# Substitutions in a minibinder against acetyl-CoA synthetase

The target is acetyl-CoA synthetase from Actinomycetes.

Target sequence: MGFQELTPKELLGAGHAAPEINDTAWHVRWDAPDAPDASEVLAALPPEVEFHTSGSTGPSRCWQRTREYAWSEAGMLAGFVSAGVHGPPGAVVAFAPPLHVYGALATYLMPARLGVPVWYRKSYVGAMPEVGHGHTVVVATPWIFSLLLRNIDWVRSLGHLTVLYSSAMLPGDAHTLLEQAGSGRVTLVELLGSTETGGIATRRWSGGEPPAWTLFPDVSYGTESPSAGTAQDTESAAELVIRSPRLGHQPGQPRPADWRTGDLVEPVDARTFRLVGRVGRLVKVNGRRINLDETEHVLRTAIDCEDLALVAVGDPMTGEQIDLHVVSTPGTDLSEVPALLGVRPRKVHKVPRINRSKTGKLLHHQKTPVTEPVTQPRRES

Starting binder: GMYELNDDEQLLYDMLQQALEYLEENGDDDEKAERAMDFLESIKQNGISDDLDKEIQDFMYDIYFG

Predicted structure:
Amino acid sequence: MGFQELTPKELLGAGHAAPEINDTAWHVRWDAPDAPDASEVLAALPPEVEFHTSGSTGPSRCWQRTREYAWSEAGMLAGFVSAGVHGPPGAVVAFAPPLHVYGALATYLMPARLGVPVWYRKSYVGAMPEVGHGHTVVVATPWIFSLLLRNIDWVRSLGHLTVLYSSAMLPGDAHTLLEQAGSGRVTLVELLGSTETGGIATRRWSGGEPPAWTLFPDVSYGTESPSAGTAQDTESAAELVIRSPRLGHQPGQPRPADWRTGDLVEPVDARTFRLVGRVGRLVKVNGRRINLDETEHVLRTAIDCEDLALVAVGDPMTGEQIDLHVVSTPGTDLSEVPALLGVRPRKVHKVPRINRSKTGKLLHHQKTPVTEPVTQPRRES
Amino acid sequence: GMYELNDDEQLLYDMLQQALEYLEENGDDDEKAERAMDFLESIKQNGISDDLDKEIQDFMYDIYFG
Repeated sequence: MGFQELTPKELLGAGHAAPEINDTAWHVRWDAPDAPDASEVLAALPPEVEFHTSGSTGPSRCWQRTREYAWSEAGMLAGFVSAGVHGPPGAVVAFAPPLHVYGALATYLMPARLGVPVWYRKSYVGAMPEVGHGHTVVVATPWIFSLLLRNIDWVRSLGHLTVLYSSAMLPGDAHTLLEQAGSGRVTLVELLGSTETGGIATRRWSGGEPPAWTLFPDVSYGTESPSAGTAQDTESAAELVIRSPRLGHQPGQPRPADWRTGDLVEPVDARTFRLVGRVGRLVKVNGRRINLDETEHVLRTAIDCEDLALVAVGDPMTGEQIDLHVVSTPGTDLSEVPALLGVRPRKVHKVPRINRSKTGKLLHHQKTPVTEPVTQPRRES
Repeated sequence: GMYELNDDEQLLYDMLQQALEYLEENGDDDEKAERAMDFLESIKQNGISDDLDKEIQDFMYDIYFG
């Protein structure tokens, strides 16, 4: 058990940053008949809601947004999890702490927008709450998929599960969960954003390949964004620049007009894009400067394959080298790679799948191709 | 000898091990990787207290949202 019962007013009175609500497990009934309405919730919030960067090292920075914009974003999250044939959720089970922007929006405010009960705990240890057999939302952190797989009977007991997820990584356990939960039982709703920007894009899917990202309804490309003027540069990624009324500002600083995200994207249309990497992934190989994200994009455009990635590899004798990881198709031809890359790759790894962070970094994955990095056996007699 | 982990402690240990592998593979932050190793050693030596569990959960959140 272990969930402390709180009223909506007690939760609001404590505030999203309070240790007593971040470090305890609790249950709040936003479905109660006397639960505060929208105007009462807004009145209980500070006029400027503060969010801090969540790093464990270096200085913490404070970012502010108006309570109206925080409440509006929580409404958009409520809309994203209510979309589709399963209708609005009847319960929320949350693991993201209210202290941080994601948890403040998804754990603290979104259940109020939905008008549903919420169970919150930080710890992954312990039984899942009894939420009934309807549509439930899990407000997730990155390792939630391992937890849900360990609790697959609980998942299968639900009519539908939406996993709301905001992270730099989508682990292989996400695909395993979609497969093992049964056809149509789990939907992933992913969010792209930061403490500085709030949510900027979302994508929704239940299997197969993840779709393109869609900007939030109130977010548009900035003036220098790919969608605004990059049709002529369709073969290279460009930095995503956004306009949003929900950009954070530091106390005493003006609100920014545009925000340069540091994400490299390929626009699909005026509101959708593929995430291809991050600005500034530069390596030197034999005196050549190579931007791995730009070069991966060029390769992906020119090479017929399902996926590919360039990985900088250190070597004590030769310095930096580049390996190529490729998910091939029957038509895959790699003969142009050295010309397009500007150097020969040290090794080519044919892999069944490339697991990636949101920044395009190669994640460790379960299956290794037949090609191994051992290139110099010991002198054999 | 070494402390024998129960099922809950083993779950958290495995999650931290995956986080350490992520940090080492991505070359993200040597201080975070060292912190993860310190947590793993703490669990093996002493198991998990309520305070250590909370610290680890905050740390793991930070790896992906910090």

The structures and binding effects described here, however plausible, were computed rather than measured.

## 1. Tyr61→Asn

In silico, the Tyr61→Asn mutant's affinity improved over the starting binder. In the binder's third helix, Tyr61 had packed against the target's Ala96, Pro97, His100 and Thr141; asparagine kept only Pro97. The binder shifted, bringing its Leu12 onto the target's Tyr124 and Val125, so a smaller side chain may have allowed better seating. This mutant became the reference, the best design so far, on which further substitutions were made.

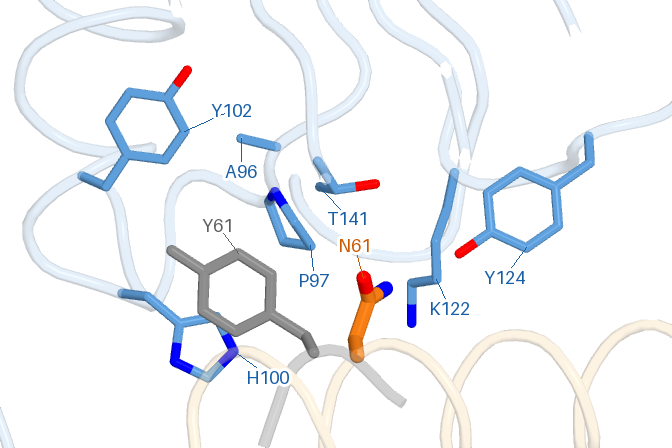
Tyr61→Asn near the target's Pro97, His100 and Thr141, with the old side chain gray, the new one orange and target residues blue. Each close-up shows one of several predicted models, with close polar atoms joined by dashes; some don't hold up in repeat predictions, and the text doesn't count them.

## 2. Ala19→His

Applied to this binder, Ala19→His was predicted to be detrimental to binding. Both residues packed against the target's Trp143 from the first helix, but the mutant lost hydrogen bonds from binder Gln18 to target Ser146 and from the binder's Met60 backbone to Trp143. The larger ring may have crowded its neighbors in this pose. It was not kept.

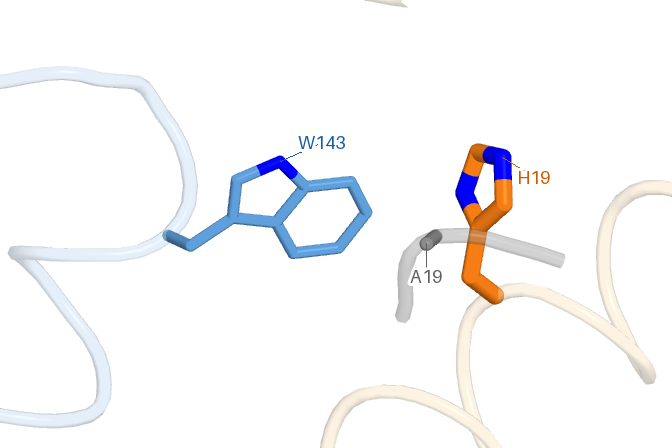
Ala19→His beside the target's Trp143.

## 3. Glu24→Ser and Gln57→Phe

Applied to the reference, Glu24→Ser and Gln57→Phe strongly favored binding in the model. Position 24 had no steady target contact either way. In the third helix, Phe57 gave up glutamine's hydrogen bonds to the target's Ser123 but still packed on Lys122, Ser123 and Tyr124, a surface that plausibly suited an aromatic ring. Like-charge encounters of binder Lys54 and Asp58 with the target also disappeared. Phe57 was the likelier contributor, though it was not tested alone. Both substitutions were carried forward.

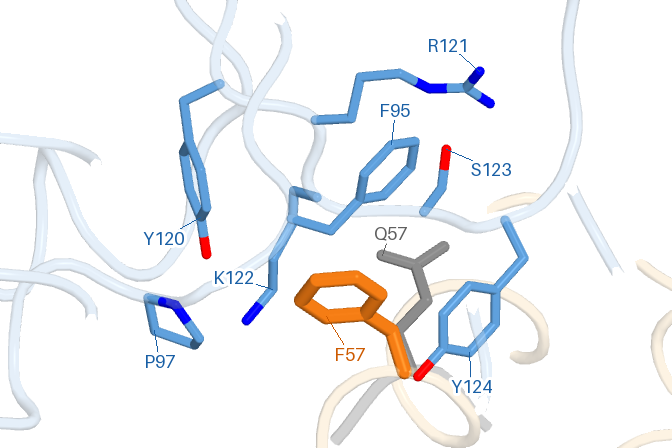
Gln57→Phe among the target's Phe95, Pro97, Lys122, Ser123 and Tyr124.

## 4. Asp8→Glu and Met60→Phe

Following Asp8→Glu and Met60→Phe, the modelled complex was much less stable. In the first helix, Glu8 touched the target's Val125 as aspartate had. In the third, Phe60 still packed on the target's Tyr124 and Trp143 but lost the backbone hydrogen bond to Trp143. Binder residues Gln10, Leu11 and Met15 also lost packing contacts. Neither substitution was kept.

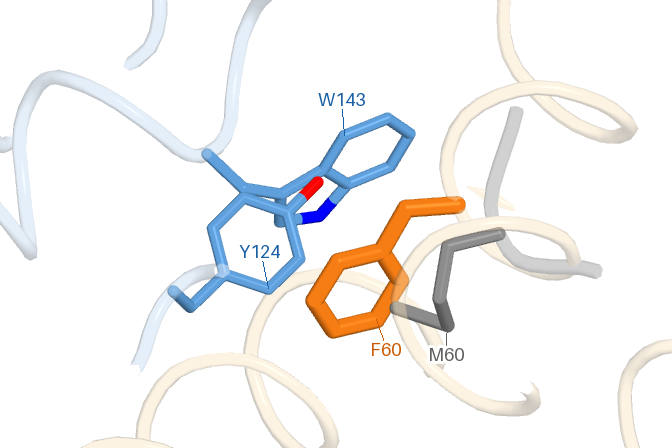
Met60→Phe beside the target's Tyr124 and Trp143.

## 5. Met60→Phe

Introducing Met60→Phe alone gave a steep decline in predicted binding. The pose shifted, and the same hydrogen bond and first-helix contacts disappeared, so this substitution was enough to account for the previous result. Flexible methionine probably fitted beside the target's Tyr124 and Trp143 in a way a rigid ring could not. Met60 stayed.

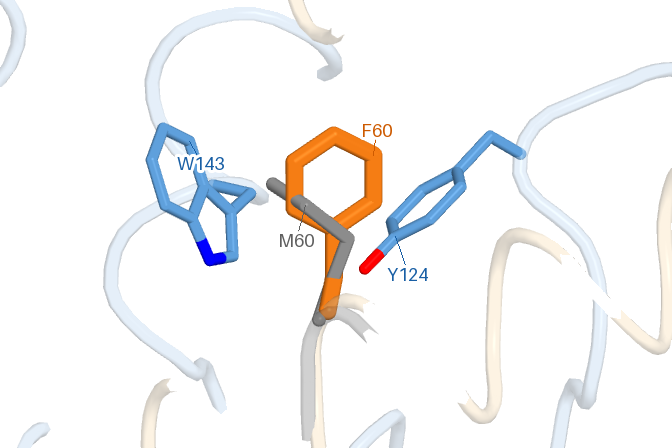
Met60→Phe with the target's Tyr124 and Trp143.

## 6. Leu11→Phe, Ala19→His, Glu41→Ala and Gly66→Ser

In silico, the mutant combining Leu11→Phe, Ala19→His, Glu41→Ala and Gly66→Ser had better affinity than the reference. Phe11 kept leucine's packing on the target's helical Ser146, Leu147 and Arg150, while leaving Tyr124. His19 packed on the target's Trp143, which alanine had by then only grazed. The terminal Ser66 met the target's Gly55, and position 41, in the second helix, had no steady contact before or after.

As the pose shifted, binder Asp8 replaced Asp14 in a salt bridge with target Arg150, and binder Asp53 hydrogen-bonded to the target's Val125 backbone. No single substitution could be credited, and His19, unfavorable earlier, may have suited the new setting or simply been outweighed. All four were carried forward.

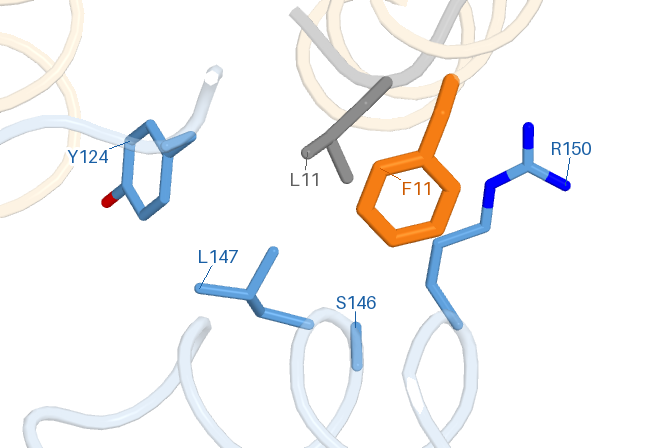
Leu11→Phe near the target's Tyr124, Ser146, Leu147 and Arg150.

## 7. Phe11→Leu, Asn26→Thr, Phe57→Ile and Met60→Arg

Together, Phe11→Leu, Asn26→Thr, Phe57→Ile and Met60→Arg were predicted to be severely detrimental. The mutant could not be placed reliably, so its contacts were unknown. Asn26 had touched the target's Leu363, and Phe57 had spanned its Phe95, Pro97 and Lys122 through Tyr124. Removing that ring, or putting a charge where Met60 had met the target's Trp143, could each have been costly. The set was discarded.

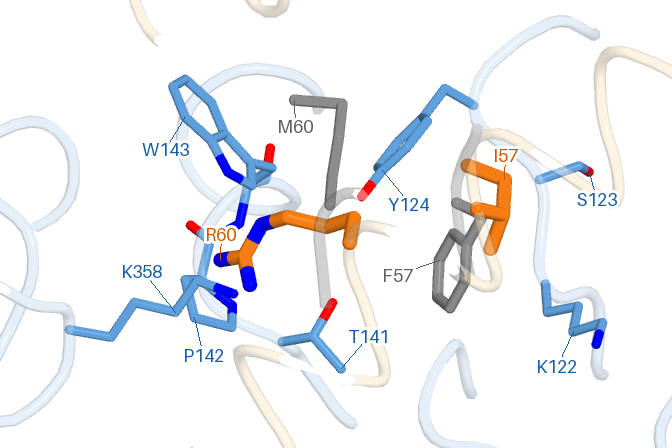
Phe57→Ile and Met60→Arg, laid onto the earlier design's pose, near the target's Lys122, Tyr124 and Trp143.

## 8. Met60→Phe and Tyr64→Glu

Applied to the reference, Met60→Phe and Tyr64→Glu strongly disfavored binding in the model. Near the end of the third helix, Tyr64 had packed on the target's Tyr102, Thr141, Pro142, Tyr165 and Ser166, and hydrogen-bonded to the Ser166 backbone. Glutamate retained only Pro142, and its charge probably suited this partly aromatic pocket poorly. Phe60 added contact with the target's Tyr124 but, given its earlier cost, may have shared the blame. Neither was kept.

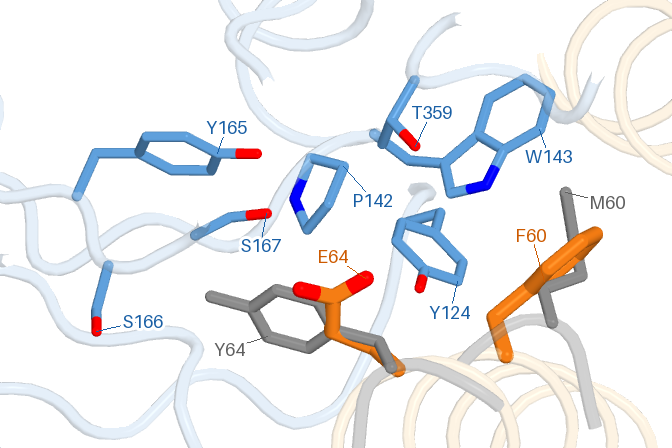
Tyr64→Glu and Met60→Phe near the target's Tyr124, Pro142, Trp143 and Tyr165.

## 9. Glu25→Arg and Lys32→Trp

Following Glu25→Arg and Lys32→Trp, the predicted complex was less stable. At the first helix's far end, position 25 went from brushing the target's Leu363 and His364 to brushing Gln321 and Arg344. In the second helix, Trp32 grazed the target's Asn286, where lysine had made no steady contact. These slight contacts explained little, but the pose shifted and binder Ile48, Asp50 and Asp53 lost interactions. The reference stood.

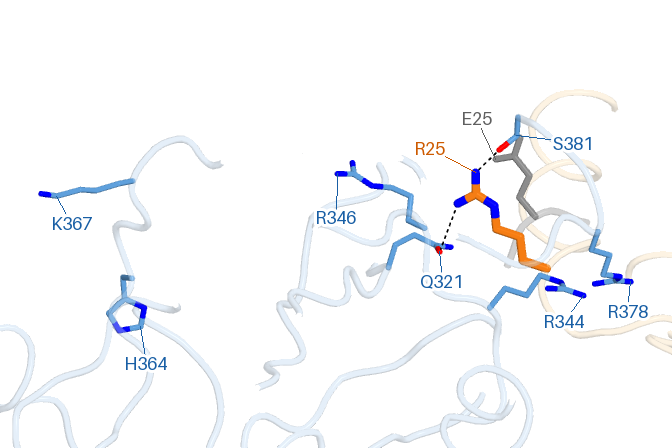
Glu25→Arg near the target's Gln321, Arg344 and His364.

## 10. Asp8→Phe, Leu12→Thr, Asp58→Glu and Phe65→Leu

Introducing Asp8→Phe, Leu12→Thr, Asp58→Glu and Phe65→Leu brought a sharp fall in predicted binding, and no dependable pose emerged. Phe8 could not replace aspartate's salt bridge to the target's Arg150, while Glu58 at least kept the charge that had paired with its Lys122. Leu12 had packed on the target's Tyr124, and Phe65 on its Ala96, Pro97, His100 and Thr141, so smaller residues may have left gaps. The effects could not be separated, and all four were dropped.

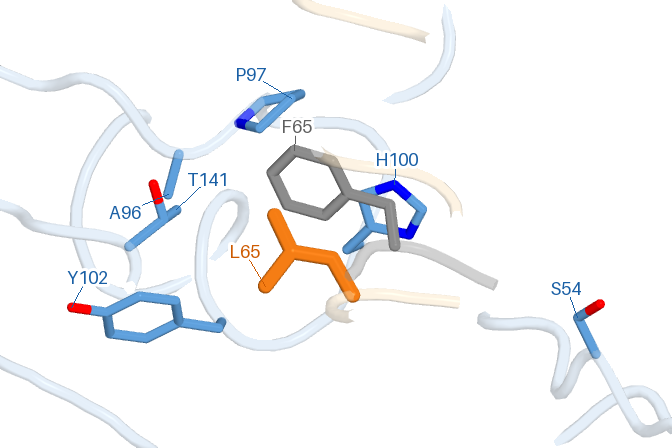
Phe65→Leu near the target's Ala96, Pro97, His100 and Thr141.

## 11. Glu25→Arg and Asp28→Ala

In silico, the affinity of the Glu25→Arg, Asp28→Ala mutant was on par with the reference. The pose shifted and Arg25 lost glutamate's glancing contacts, while loop position 28 made no steady contact in either form. This apparent tolerance of Arg25 hinted that Trp32 had caused the ninth mutant's decline. The reference was retained.

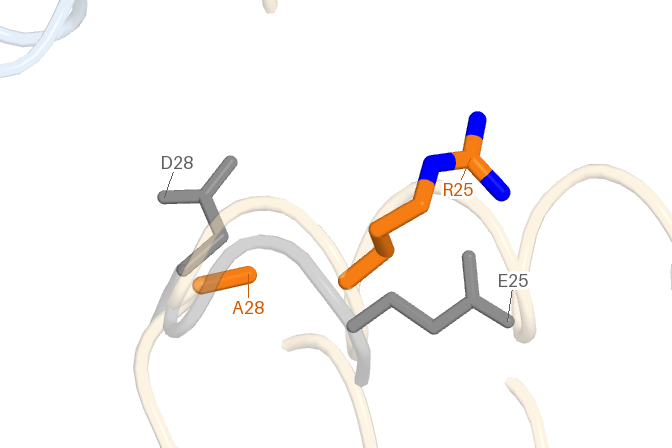
Glu25→Arg and Asp28→Ala, with the old binder laid onto the new pose and no target residue close enough to draw.

## 12. Asp8→Glu and Met60→Phe

Applied to the updated binder, Asp8→Glu and Met60→Phe were predicted to be detrimental. Glu8 traded the salt bridge with the target's Arg150 for a hydrogen bond to its Gly126 backbone, suggesting that length mattered as well as charge. Phe60 packed on the target's Tyr124 and Trp143, but the pose moved and binder Gln18, Phe57 and Asp58 lost contacts. The pair was again set aside.

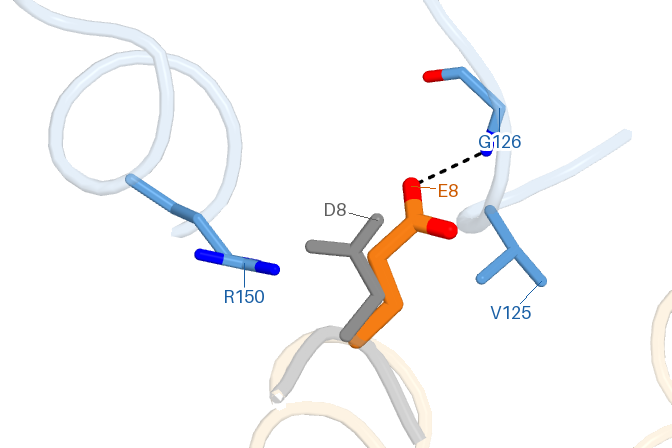
Asp8→Glu near the target's Val125, Gly126 and Arg150, with the old binder laid onto the new pose.

## 13. Tyr22→Met, Glu25→Arg, Asn61→Met and Ser66→Gly

Applied to the reference, Tyr22→Met, Glu25→Arg, Asn61→Met and Ser66→Gly disfavored binding in the model. In a shifted pose, position 22 of the first helix left the target's Ser357 and Leu363 for Thr318. Met61 packed on the target's Thr141 but could not reproduce the hydrogen bond asparagine had come to make with Tyr124. Arg25 and Gly66 only skimmed the surface. The lost aromatic packing and hydrogen bond were plausible causes, though neither was isolated. None was kept.

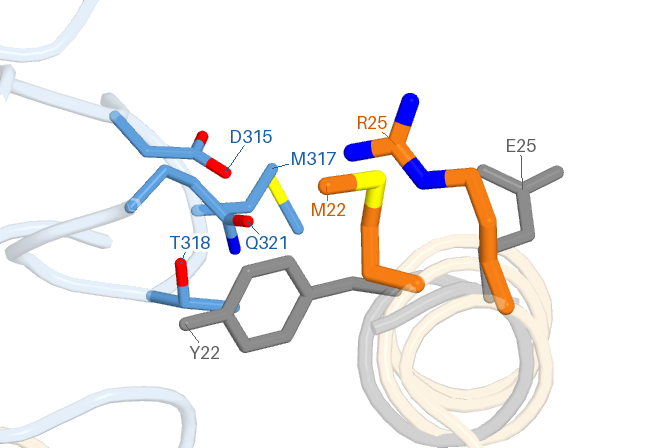
Tyr22→Met and Glu25→Arg near the target's Met317, Thr318 and Gln321, with the old binder laid onto the new pose.

## 14. Asp8→Glu and Tyr64→Glu

Following Asp8→Glu and Tyr64→Glu, the computed complex was less stable. Glu8 again exchanged the target's Arg150 for its Gly126 backbone. Glu64 left the tyrosine's pocket altogether and merely grazed the target's Ser54. Either loss could have contributed, and neither substitution was kept.

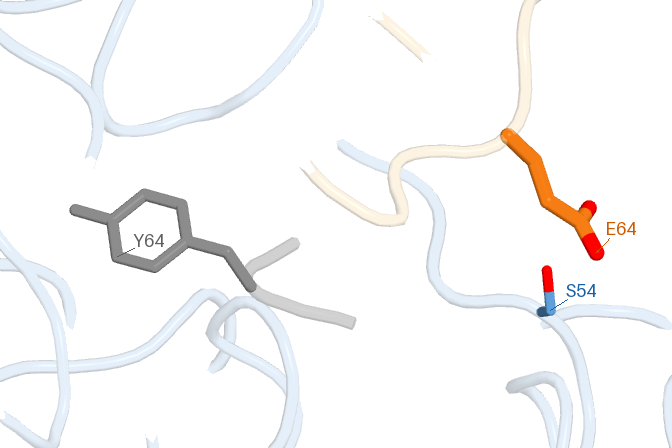
Tyr64→Glu near the target's Ser54, with the old binder laid onto the new pose.

## The resulting design

The sixth mutant was the best overall, with a confidently modelled interface and far better predicted binding than the start. It carried Leu11→Phe, Ala19→His, Glu24→Ser, Glu41→Ala, Gln57→Phe, Tyr61→Asn and Gly66→Ser.

Final binder: GMYELNDDEQFLYDMLQQHLEYLSENGDDDEKAERAMDFLASIKQNGISDDLDKEIFDFMNDIYFS

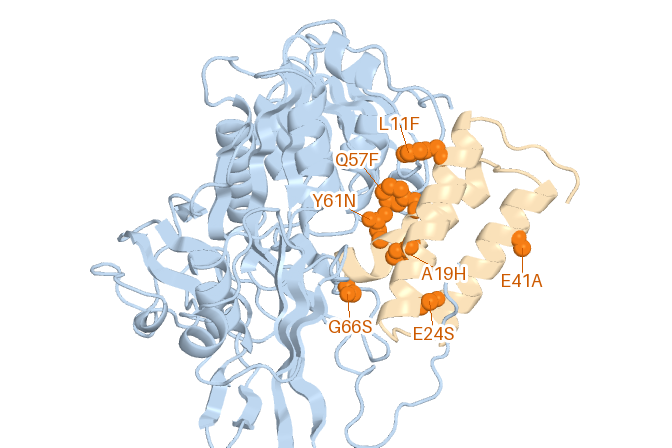
The final complex, with the target pale blue, the binder pale orange and side chains that differ from the start as orange spheres.

## What the target wants

The predictions favored an interface carried by the binder's first and third helices. Aromatic residues suited position 57 against the target's Lys122–Tyr124 loop, 64 in its Tyr102 and Tyr165 pocket, and 65 by its Pro97 and His100. Binder Phe11, Leu12, Met15 and Tyr22 added packing, while Asp8 and Asp58 paired with the target's Arg150 and Lys122, and Asp53 hydrogen-bonded to its backbone. Most of these preferences rested on contacts or combined substitutions.

The cleanest evidence favored small, polar asparagine over tyrosine at binder position 61, and flexible methionine over phenylalanine at 60, beside the target's Trp143. The predictions also argued, less directly, against a charge at 60 or 64, replacing Asp8, and adding histidine at 19 on its own.